# A helical minibinder against the DUF6966 domain-containing protein

The starting design is a 93-residue helical minibinder that lies against the DUF6966 domain-containing protein from Enterobacterales, touching it with its first two helices. Nothing here has been measured in a lab: every structure and every outcome is a computed prediction.

Target sequence: MKEEIKKLMMKIIVLLAESDEALWVNRFEWLNYCIDTHYDDALYEIKQLFGSANSFNDLILHRNGYMLKKENDELSSLQDELYSLLKKEIANRNAICGKNDI

Starting design: SQERLELALLILVKEIKRLAYQLGDDALVEGIQRIAREVGTFEQLRARVKELKAEFAASDDPISPAHRRRRLETVDEMLAAIDQAHADYVRNQ

Computed backbone of the complex, before any changes:
């Protein structure tokens, strides 16, 4: 599931870059690096982006003061898919940990 | 205009999703995600969230009574947010 999450993160990075969201691009590039080095911490940290005010969840893409409808629809779909993958993988890794304890 | 409606609904949907994320209730998150993909008006969103509330009120999900209470309170917060955003939208026309 790690590779699937990384692919989804890259799709998000591309969309953010195409929409001039440089700070979020840098944040997601750093988080994608952390997937390779501190996986469980990265999963938790990415999931936390969804619950805070002015977080990744709150992001709305604009160009020249206009809301980008198509790009925001794509972002919403990627956000929903990312949350679902993170939830499944965190649960899966908790189950693996429980097996190792038995 | 359609663009103004779409923006107002997008902002509102993100607000109610945040409430679900903050509660940490996966069933609520999944329900709101599904509803958000299917609605295009304040009235549709309100109706679908009310249906979700009724479903949860009748549910025998294996959650604590305290969490069940928090879930229903959170859905009520969502309904209040929908009503407020709808009123704001009408006022600013």
């Amino acid at each position: 599931m790690k590779e699937e999450i990384k692919k989804l993160m890259m799709k998000i990075i591309v969309l953010l870059a195409e929409s001039d969201e440089a700070l979020w691009v840098n944040r997601f590039e750093w988080l994608n690096y952390c997937i390779d080095t501190h996986y469980d911490d990265a999963l938790y940290e990415i999931k936390q982006l969804f619950g805070s005010a002015n977080s990744f969840n709150d992001l709305i893409l604009h160009r020249n003061g206009y809301m980008l409808k198509k790009e925001n629809d794509e972002l919403s779909s990627l956000q929903d898919e990312l949350y679902s993958l993170l939830k499944k993988e965190i649960a899966n890794r908790n189950a693996i940990c429980g097996k190792n304890d038995i | 205009s359609q663009e103004r409606l779409e923006l107002a609904l997008l902002i509102l949907v993100k607000e109610i999703k945040r409430l679900a994320y903050q509660l940490g209730d996966d069933a609520l998150v999944e329900g709101i995600q599904r509803i958000a993909r299917e609605v295009g008006t304040f009235e549709q969103l309100r109706a679908r969230v009310k249906e979700l509330k009724a479903e949860f009120a009748a549910s025998d999900d294996p959650i604590s009574p305290a969490h069940r209470r928090r879930r229903l309170e959170t859905v009520d917060e969502m309904l209040a947010a929908i009503d407020q955003a709808h009123a704001d939208y009408v006022r600013n026309q």

Early in binder helix 1, Glu6, Leu7 and Leu10 cover a patch formed by the target's Ile60, Met67, Lys69 and Asn72. Farther along, the binder's Lys14, Lys17, Arg18, Tyr21 and Gln22 meet a more polar stretch that includes the target's Asn57, Asp58 and Asp80. Binder helix 2 adds Val29, Gln33 and Arg37 beside the target's Asp80 and Tyr83.

Each mutant is made from the current lead and compared with it. All edits are in the binder.

## Helix 1 and the target's acidic residues

The first mutant combines E6D, L7Y, K17L and R18D. Glu6 rests against the target's Lys69 and Leu7 against its Ile60 and Met67. Lys17 forms a salt bridge to the target's Asp80, and Arg18 forms one to its Asp58 while touching its Gly51. Together, the edits are predicted to make binding much weaker. Asp6 and Tyr7 keep the old contacts, but Leu17 only grazes the target's Asn57. Asp18 hydrogen-bonds to that asparagine while placing a negative charge near Asp58. Trading salt bridges for repulsion is a likely cause, though no edit is isolated.

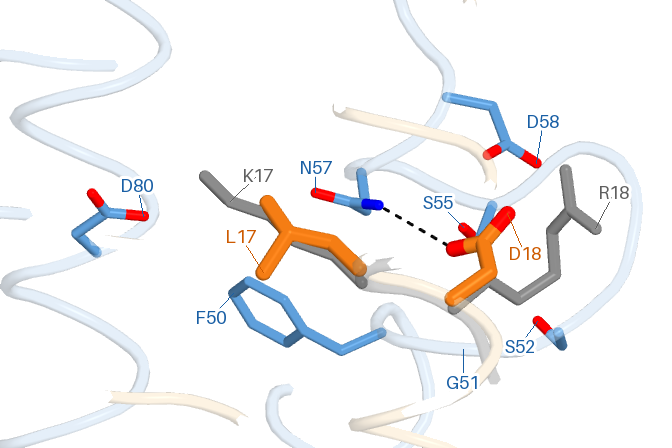
R18D and K17L near the target's Asn57, Asp58 and Asp80, with old side chains in gray, new ones in orange and target residues in blue. The close-ups each come from a single predicted structure, whose polar contacts are dashed; some don't hold up in repeat predictions, and the text doesn't count them.

Next come L7F, K14E, Q22N and E30R. Leu7 sits on the target's Ile60 and Met67, Gln22 hydrogen-bonds to the backbone of its Gly51, and Glu30 has no lasting partner. Lys14 lies along the target's Asp58 and Ile60 and hydrogen-bonds to its Gln79 and the backbone of its Asn57 and Leu59. Binding-wise, this mutant is predicted to be severely impaired. It cannot be placed reliably on the target, so its contacts are unknown. K14E is one suspect, since glutamate cannot replace lysine as a donor to backbone oxygens.

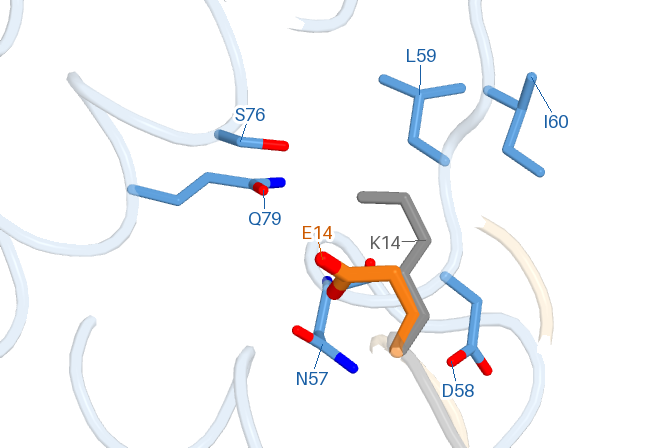
K14E, laid onto the earlier design's pose, among the target's Asn57, Asp58, Leu59, Ile60 and Gln79.

L10H, E30Y and Q33G follow. Leu10 nestles against the target's Ile60 and Asn72, Glu30 is free, and Gln33 leans on the target's Asp80. The mutant is expected to lose much of its affinity. No trustworthy pose emerges here either. Histidine may suit the nonpolar Ile60 poorly, and glycine may loosen helix 2, but these effects cannot be separated.

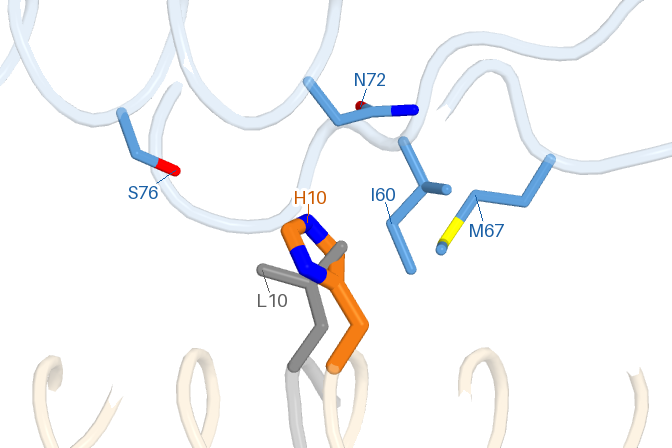
L10H beside the target's Ile60, Met67, Asn72 and Ser76.

K17Q alone changes the lysine that pairs with the target's Asp80. In the prediction, this mutant binds the target worse. Gln17 only brushes the target's Asn57 and Asp80, and a new hydrogen bond from the binder's Gln33 to Asp80 does not make up the difference. In this design, where Lys17 is helix 1's only salt bridge to Asp80, its charge seems to matter.

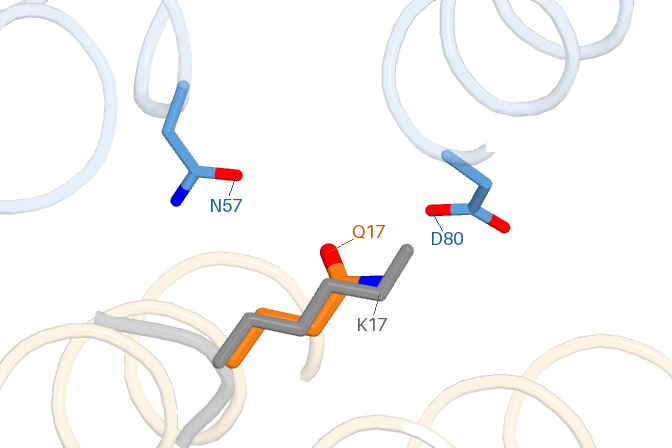
K17Q near the target's Asn57 and Asp80.

## Around the target's Ile60, Met67 and Tyr83

L10Q replaces the leucine lying against the target's Ile60 and Asn72. The edit makes predicted binding much weaker. Gln10 comes near the target's Ile60, Met67, Asn72, Asp73 and Ser76 but makes only glancing contact with them. The site probably needs a snug nonpolar side chain, and an amide would give up water here with little in return.

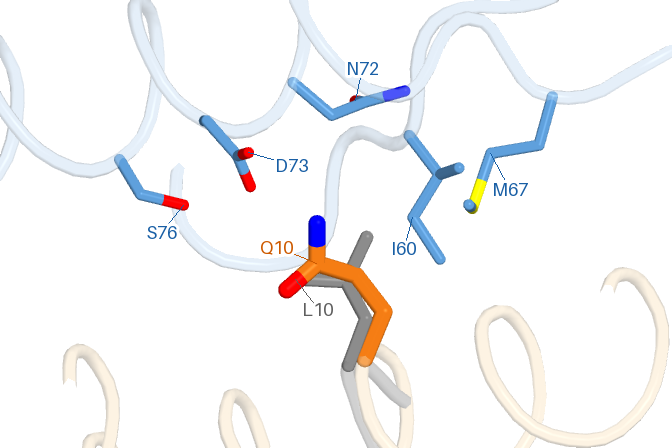
L10Q among the target's Ile60, Met67, Asn72, Asp73 and Ser76.

E3Q changes a glutamate near the start of helix 1 that has no consistent contact with the target. Binding-wise, the mutant is predicted to be improved, and it becomes the current lead. Gln3 lightly touches the target's Tyr66 and Met67. A neutral amide may settle beside them more easily than a carboxylate, although such faint contacts explain little.

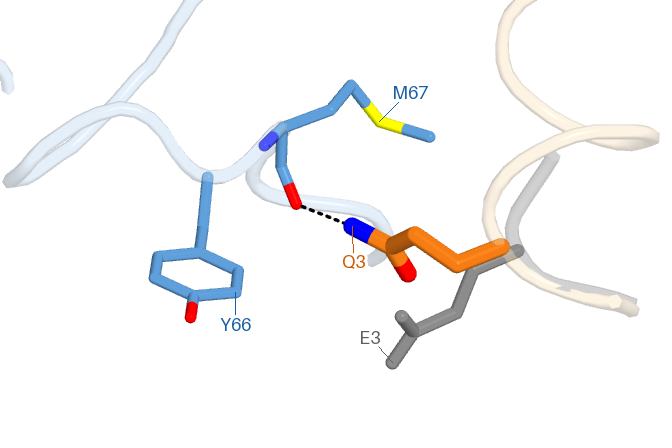
E3Q beside the target's Tyr66 and Met67.

The next mutant carries L7W, L12I and Y21R. Leu7 touches the target's Ile60 and Met67, Leu12 makes no regular contact, and Tyr21 lies against the target's Phe50, Asn57 and Tyr83. It is expected to gain affinity, and all three edits are carried forward.

Trp7 spreads across the target's Ile60, His62, Gly65, Tyr66 and Met67. Arg21 keeps the contacts with the target's Phe50 and Tyr83 while adding a hydrogen bond to its Asn57 and a salt bridge to its Asp80. Ile12 stays out of the interface, while the binder's Gln3, Ile11 and Arg18 gain contact with the target's Met67, Ile60 and Ser52, respectively. The broad indole plausibly covers the loop better, and arginine suits a site that mixes aromatic rings with an acid. Their separate shares are unknown.

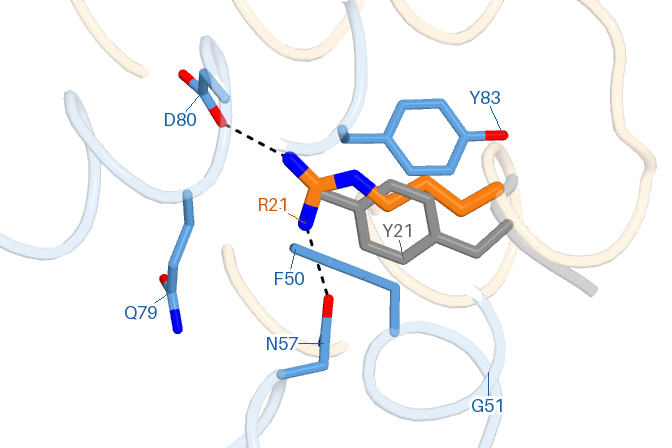
Y21R among the target's Phe50, Asn57, Asp80 and Tyr83.

W7T, L10V, Q22D and Q33K come together. Trp7 covers the target's loop from Ile60 to Met67, and Leu10 now touches its Ile60, Met67 and Asn72. Gln22 bonds to the target's Gly51 backbone, and Gln33 rests on its Asp80. This mutant is predicted to bind far worse. Thr7 hardly reaches the loop, Val10 retains only Ile60, and Asp22 loses its partner, while Lys33 still lies against Asp80. The binder's Arg18 also leaves the target's Ser52, and Val29 leaves its Tyr83. Shrinking two neighboring nonpolar side chains probably leaves the Ile60 patch underfilled.

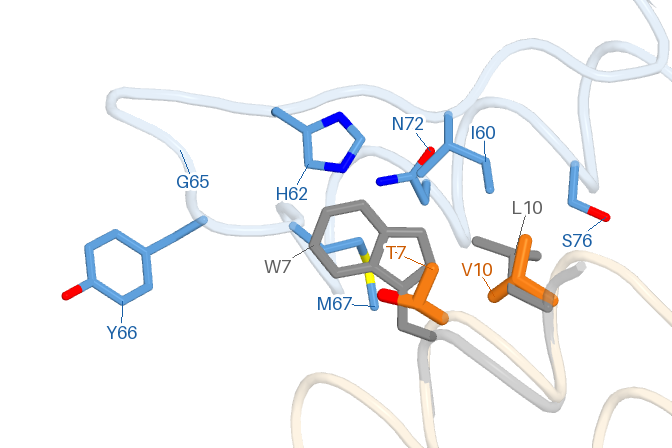
W7T and L10V facing the target's Ile60, His62, Met67 and Asn72.

Another set is L10V, R21F, D26Q and Q33Y. Leu10 sits in the target's Ile60 patch, and Arg21 links its Phe50, Asn57, Asp80 and Tyr83. In the current lead, Asp26 forms a salt bridge to the target's Lys87, and Gln33 touches its Asp80. The edits make computed binding much weaker. The binder's placement is too uncertain to read. The new side chains at 21 and 26 cannot form the old salt bridges, and valine is shorter than leucine, so several causes are possible.

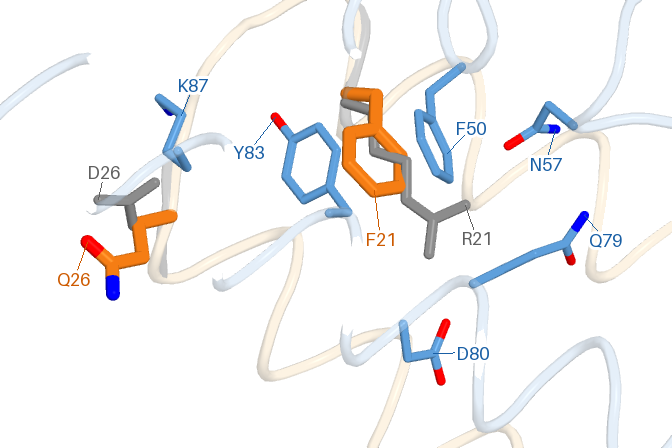
R21F and D26Q, laid onto the earlier design's pose, near the target's Phe50, Asp80, Tyr83 and Lys87.

## Helix 4 and other sides of helix 1

M78I alters a helix 4 methionine that has no regular contact with the target. Binding-wise, the mutant is predicted to be essentially unchanged, and the edit is not kept. Ile78 also stays clear of the target, and the binder's Lys14 loses its hydrogen bond to the target's Gln79 at no evident cost. A swap between nonpolar residues away from the interface apparently matters little here.

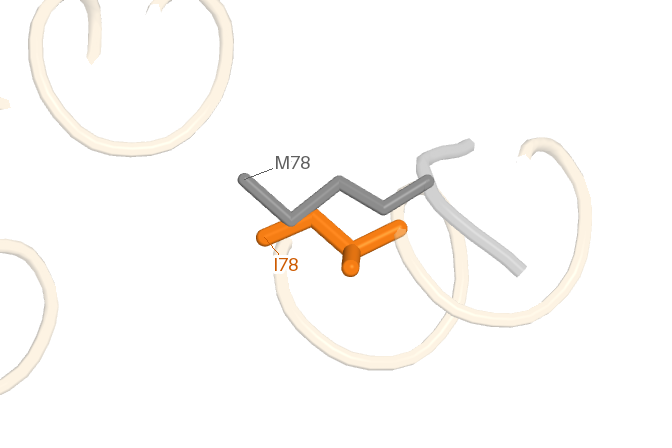
M78I, with no target residue close enough to be drawn.

V13K and E15Q in helix 1 are combined with A66E and D88G in helix 4. None of the four original residues holds a contact with the target. The mutant is expected to gain affinity, and it becomes the current lead with all four edits. The new residues do not engage the target either. The binder's Arg21 gains a backbone hydrogen bond with the target's Tyr83, while Lys14 loses one with its Asn57. These contacts do not explain the result. Making helix 1 more positive near the target's acids might help, but that is conjecture.

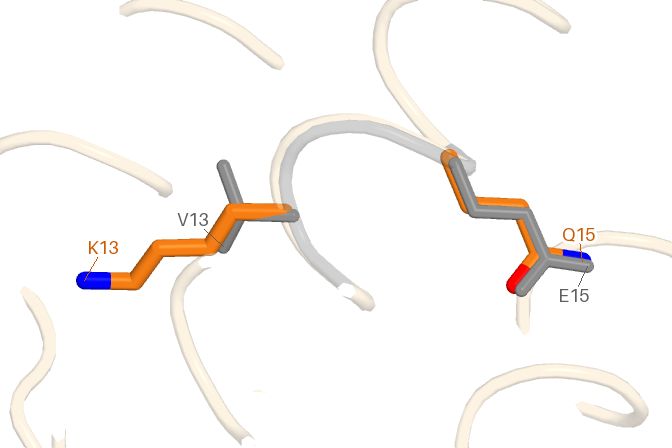
V13K and E15Q, with no target residue close enough to be drawn.

## The face opposite the target's Asp58 and Asp80

R18M, R21K and R37E replace three arginines. Arg18 pairs with the target's Asp58 and touches its Ser52 and Ala53. Arg21 and Arg37 both pair with its Asp80, and Arg21 also meets its Phe50, Asn57 and Tyr83. The mutant is predicted to bind the target much worse, and the pose shifts.

Met18 now lies against the target's Phe50, Asn57 and Tyr83. Lys21 keeps Asp80 and Tyr83 and makes a backbone hydrogen bond with the target's Lys87, while Glu37 makes no lasting contact. The binder's Gln15 picks up Asp58, but Gln3 and Glu6 let go of the target's Met67 and Lys69. The arginines probably help hold the helices in register, as a group at least.

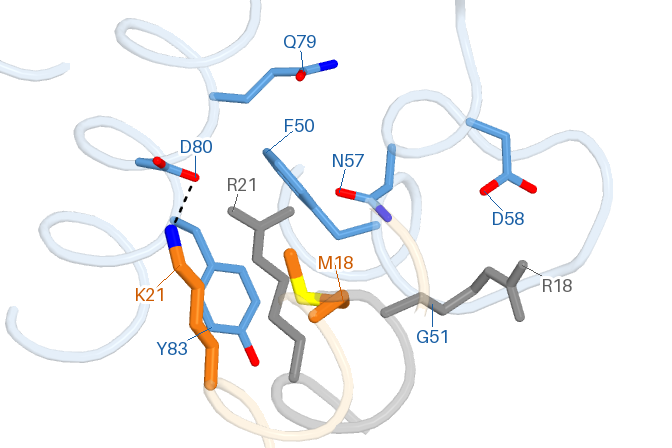
R21K and R18M near the target's Phe50, Asn57, Asp58, Asp80 and Tyr83.

K17V revisits the lysine that forms a salt bridge with the target's Asp80. The edit makes no real difference to predicted binding and is not kept. Val17 just skims the target's Asn57, and the binder's Arg21 loses its backbone hydrogen bond with the target's Tyr83. Unlike in the K17Q mutant, Arg21 is now present to pair with Asp80, which may make Lys17 dispensable. Both the substitution and the background differ, however, so this remains an inference.

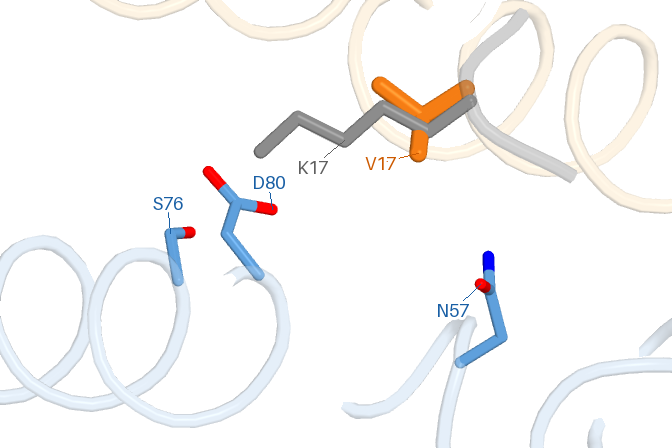
K17V near the target's Asn57, Ser76 and Asp80.

Q3M, R21I and D26W follow. Gln3 now lies against the target's Tyr66 and Met67 and hydrogen-bonds to the Met67 backbone. Arg21 occupies the site between the target's Phe50, Asn57, Asp80 and Tyr83, and Asp26 pairs with its Lys87. Binding-wise, the mutant is computed to be greatly impaired. None of the new side chains keeps a dependable contact, and the binder's Gly24 loses its backbone hydrogen bond with Lys87. Nonpolar replacements probably remove polar anchors at both ends of the interface at once.

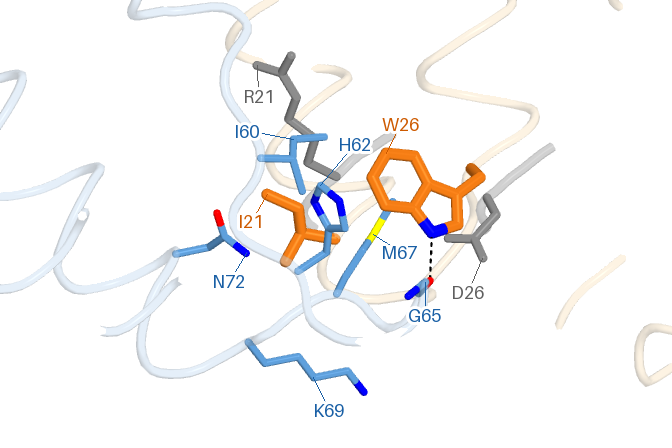
R21I and D26W, with the old binder laid onto the new pose and the target's Ile60, His62, Met67 and Lys69 drawn.

K17E reverses the charge of the lysine paired with the target's Asp80. This mutant is expected to lose a great deal of affinity. Glu17 puts its carboxylate close to Asp80, the binder's Arg37 loses its salt bridge there, and Val29 comes off the target's Tyr83. Given that valine is tolerated in the same background, repulsion is a likelier cause than the missing lysine.

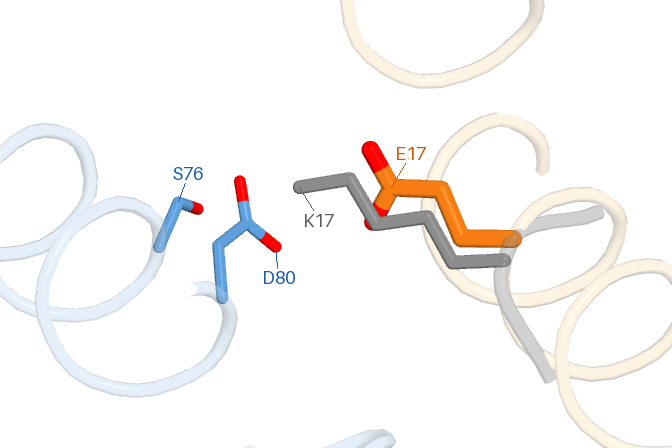
K17E beside the target's Ser76 and Asp80.

## The start of helix 1 and the target's Lys69

Q3M, E6Y, K14A and R21Y make up the next mutant. Gln3 holds the target's Tyr66 and Met67, and Glu6 touches its Lys69. Lys14 bonds to the target's Asn57, Leu59 and Gln79, and Arg21 spans its Phe50, Asn57, Asp80 and Tyr83. The prediction is that this mutant binds far worse.

Tyr6 reaches the target's Met67, Lys69 and Asp73, hydrogen-bonding to the last two. But Met3 keeps only nonpolar contact with Met67, Ala14 keeps only a backbone bond with Asn57, and Tyr21 lacks arginine's polar bonds. The binder's Trp7, Leu10 and Arg18 also lose the target's His62, Met67 and Ala53, respectively. The damage is probably spread over several positions.

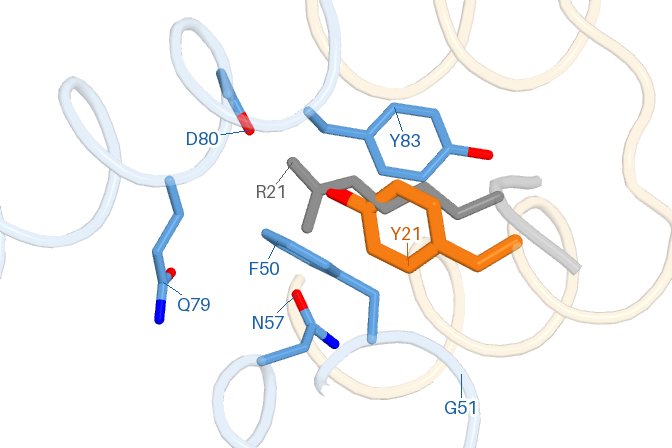
R21Y among the target's Phe50, Asn57, Asp80 and Tyr83.

Then come E6Q, W7Y, Q22L and V29M. Glu6 meets the target's Lys69, and Trp7 covers its Ile60, His62, Gly65 and Met67. Gln22 bonds to the target's Gly51 backbone, and Val29 touches its Tyr83. The edits are predicted to make binding much weaker. Gln6 and Met29 keep their partners, but Tyr7 reaches only Ile60 and Met67, and Leu22 loses touch with the target. The binder's Leu10 also slips off Met67, and Ile11 off Ile60. The smaller ring and the missing hydrogen bond at 22 are both plausible contributors.

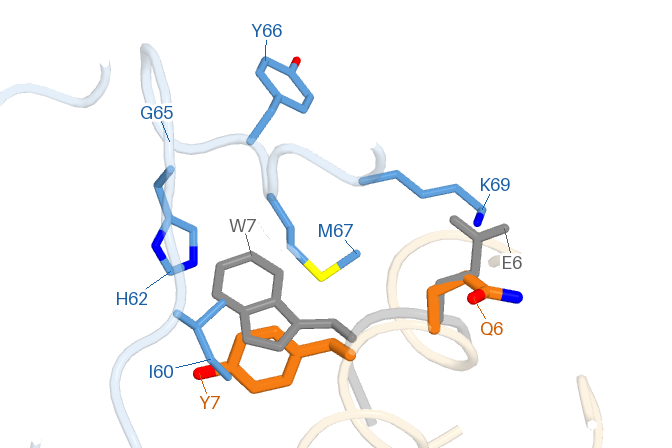
W7Y and E6Q near the target's Ile60, His62, Met67 and Lys69.

E6Y on its own replaces the glutamate resting against the target's Lys69. Binding-wise, the mutant is predicted to be impaired. Tyr6 touches the target's Met67, Lys69, Asn72 and Asp73, with hydrogen bonds to Asp73 and the Lys69 backbone. Meanwhile the binder's Gln3 loses the target's Tyr66 and its bond to the Met67 backbone, and Leu10 loses Met67. The ring seems to win its contacts at its neighbors' expense, and it also removes a negative charge near Lys69.

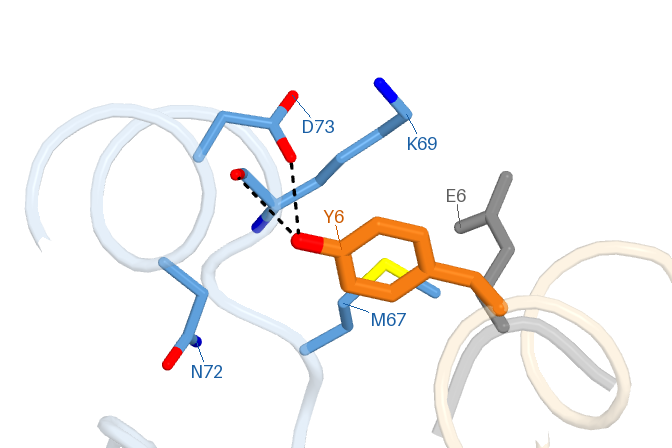
E6Y among the target's Met67, Lys69, Asn72 and Asp73.

E6N, D25Q and Q33P are tried together. Glu6 touches the target's Lys69, the loop residue Asp25 grazes its Lys87, and Gln33 rests on its Asp80. The mutant is expected to lose affinity. Each new residue keeps the same partner, so direct contacts explain little. Elsewhere, the binder's Lys14 gains a bond to the target's Asn57 backbone, Arg18 leaves its Ser52, and Arg21 loses the backbone bond with its Tyr83. Proline may distort helix 2, and removing acids near two target lysines may also cost something.

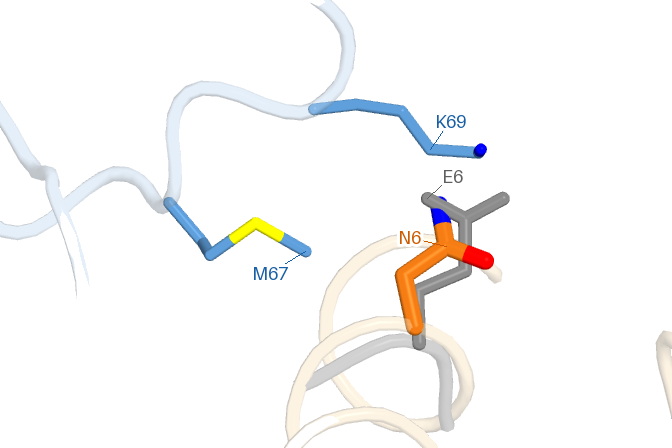
E6N beside the target's Met67 and Lys69.

## The whole interface

The best design overall carries E3Q, L7W, L12I, V13K, E15Q, Y21R, A66E and D88G. It is predicted to bind far better than the starting design, and its interface is modelled with confidence.

Final design: SQQRLEWALLIIKKQIKRLARQLGDDALVEGIQRIAREVGTFEQLRARVKELKAEFAASDDPISPEHRRRRLETVDEMLAAIDQAHAGYVRNQ

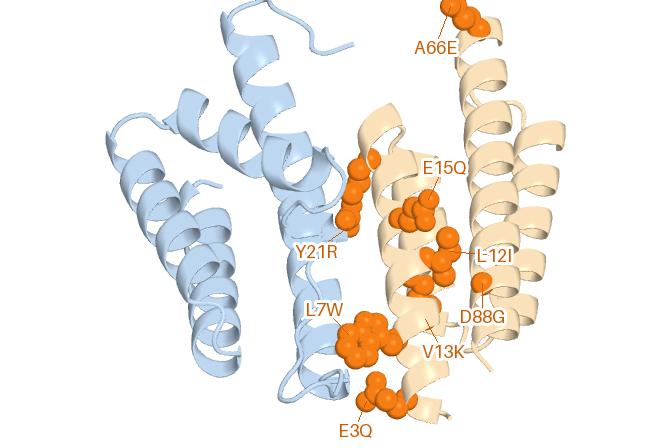
The final complex, with the target in pale blue, the binder in pale orange and side chains that differ from the start as orange spheres.

The predictions favor a helix that covers the target's Ile60 and Met67 with large nonpolar side chains: tryptophan at binder position 7 and leucine at 10, supported by Ile11. Glutamine at 10 is very costly on its own, and every mutant that shrinks 7 or 10 fares poorly, though always alongside other edits. Nearby, glutamine is preferred to glutamate at 3, and glutamate to tyrosine at 6, despite the ring's wider reach.

Opposite the target's Asn57, Asp58 and Asp80, the predictions favor long, positive side chains: the binder's Lys14, Arg18, Arg21 and Arg37. Arginine fits 21 well because it can lie against the target's Phe50 and Tyr83 while bonding to its polar groups, although the evidence for these positions comes from combined edits. Position 17 accepts lysine or, in a design with Arg21, valine. At the rim, the favored design keeps the binder's Gln22 for the target's Gly51 backbone and Asp26 for its Lys87. The clearest things to avoid are a negative charge facing Asp80, probably one facing Asp58 too, and a polar or undersized side chain over Ile60.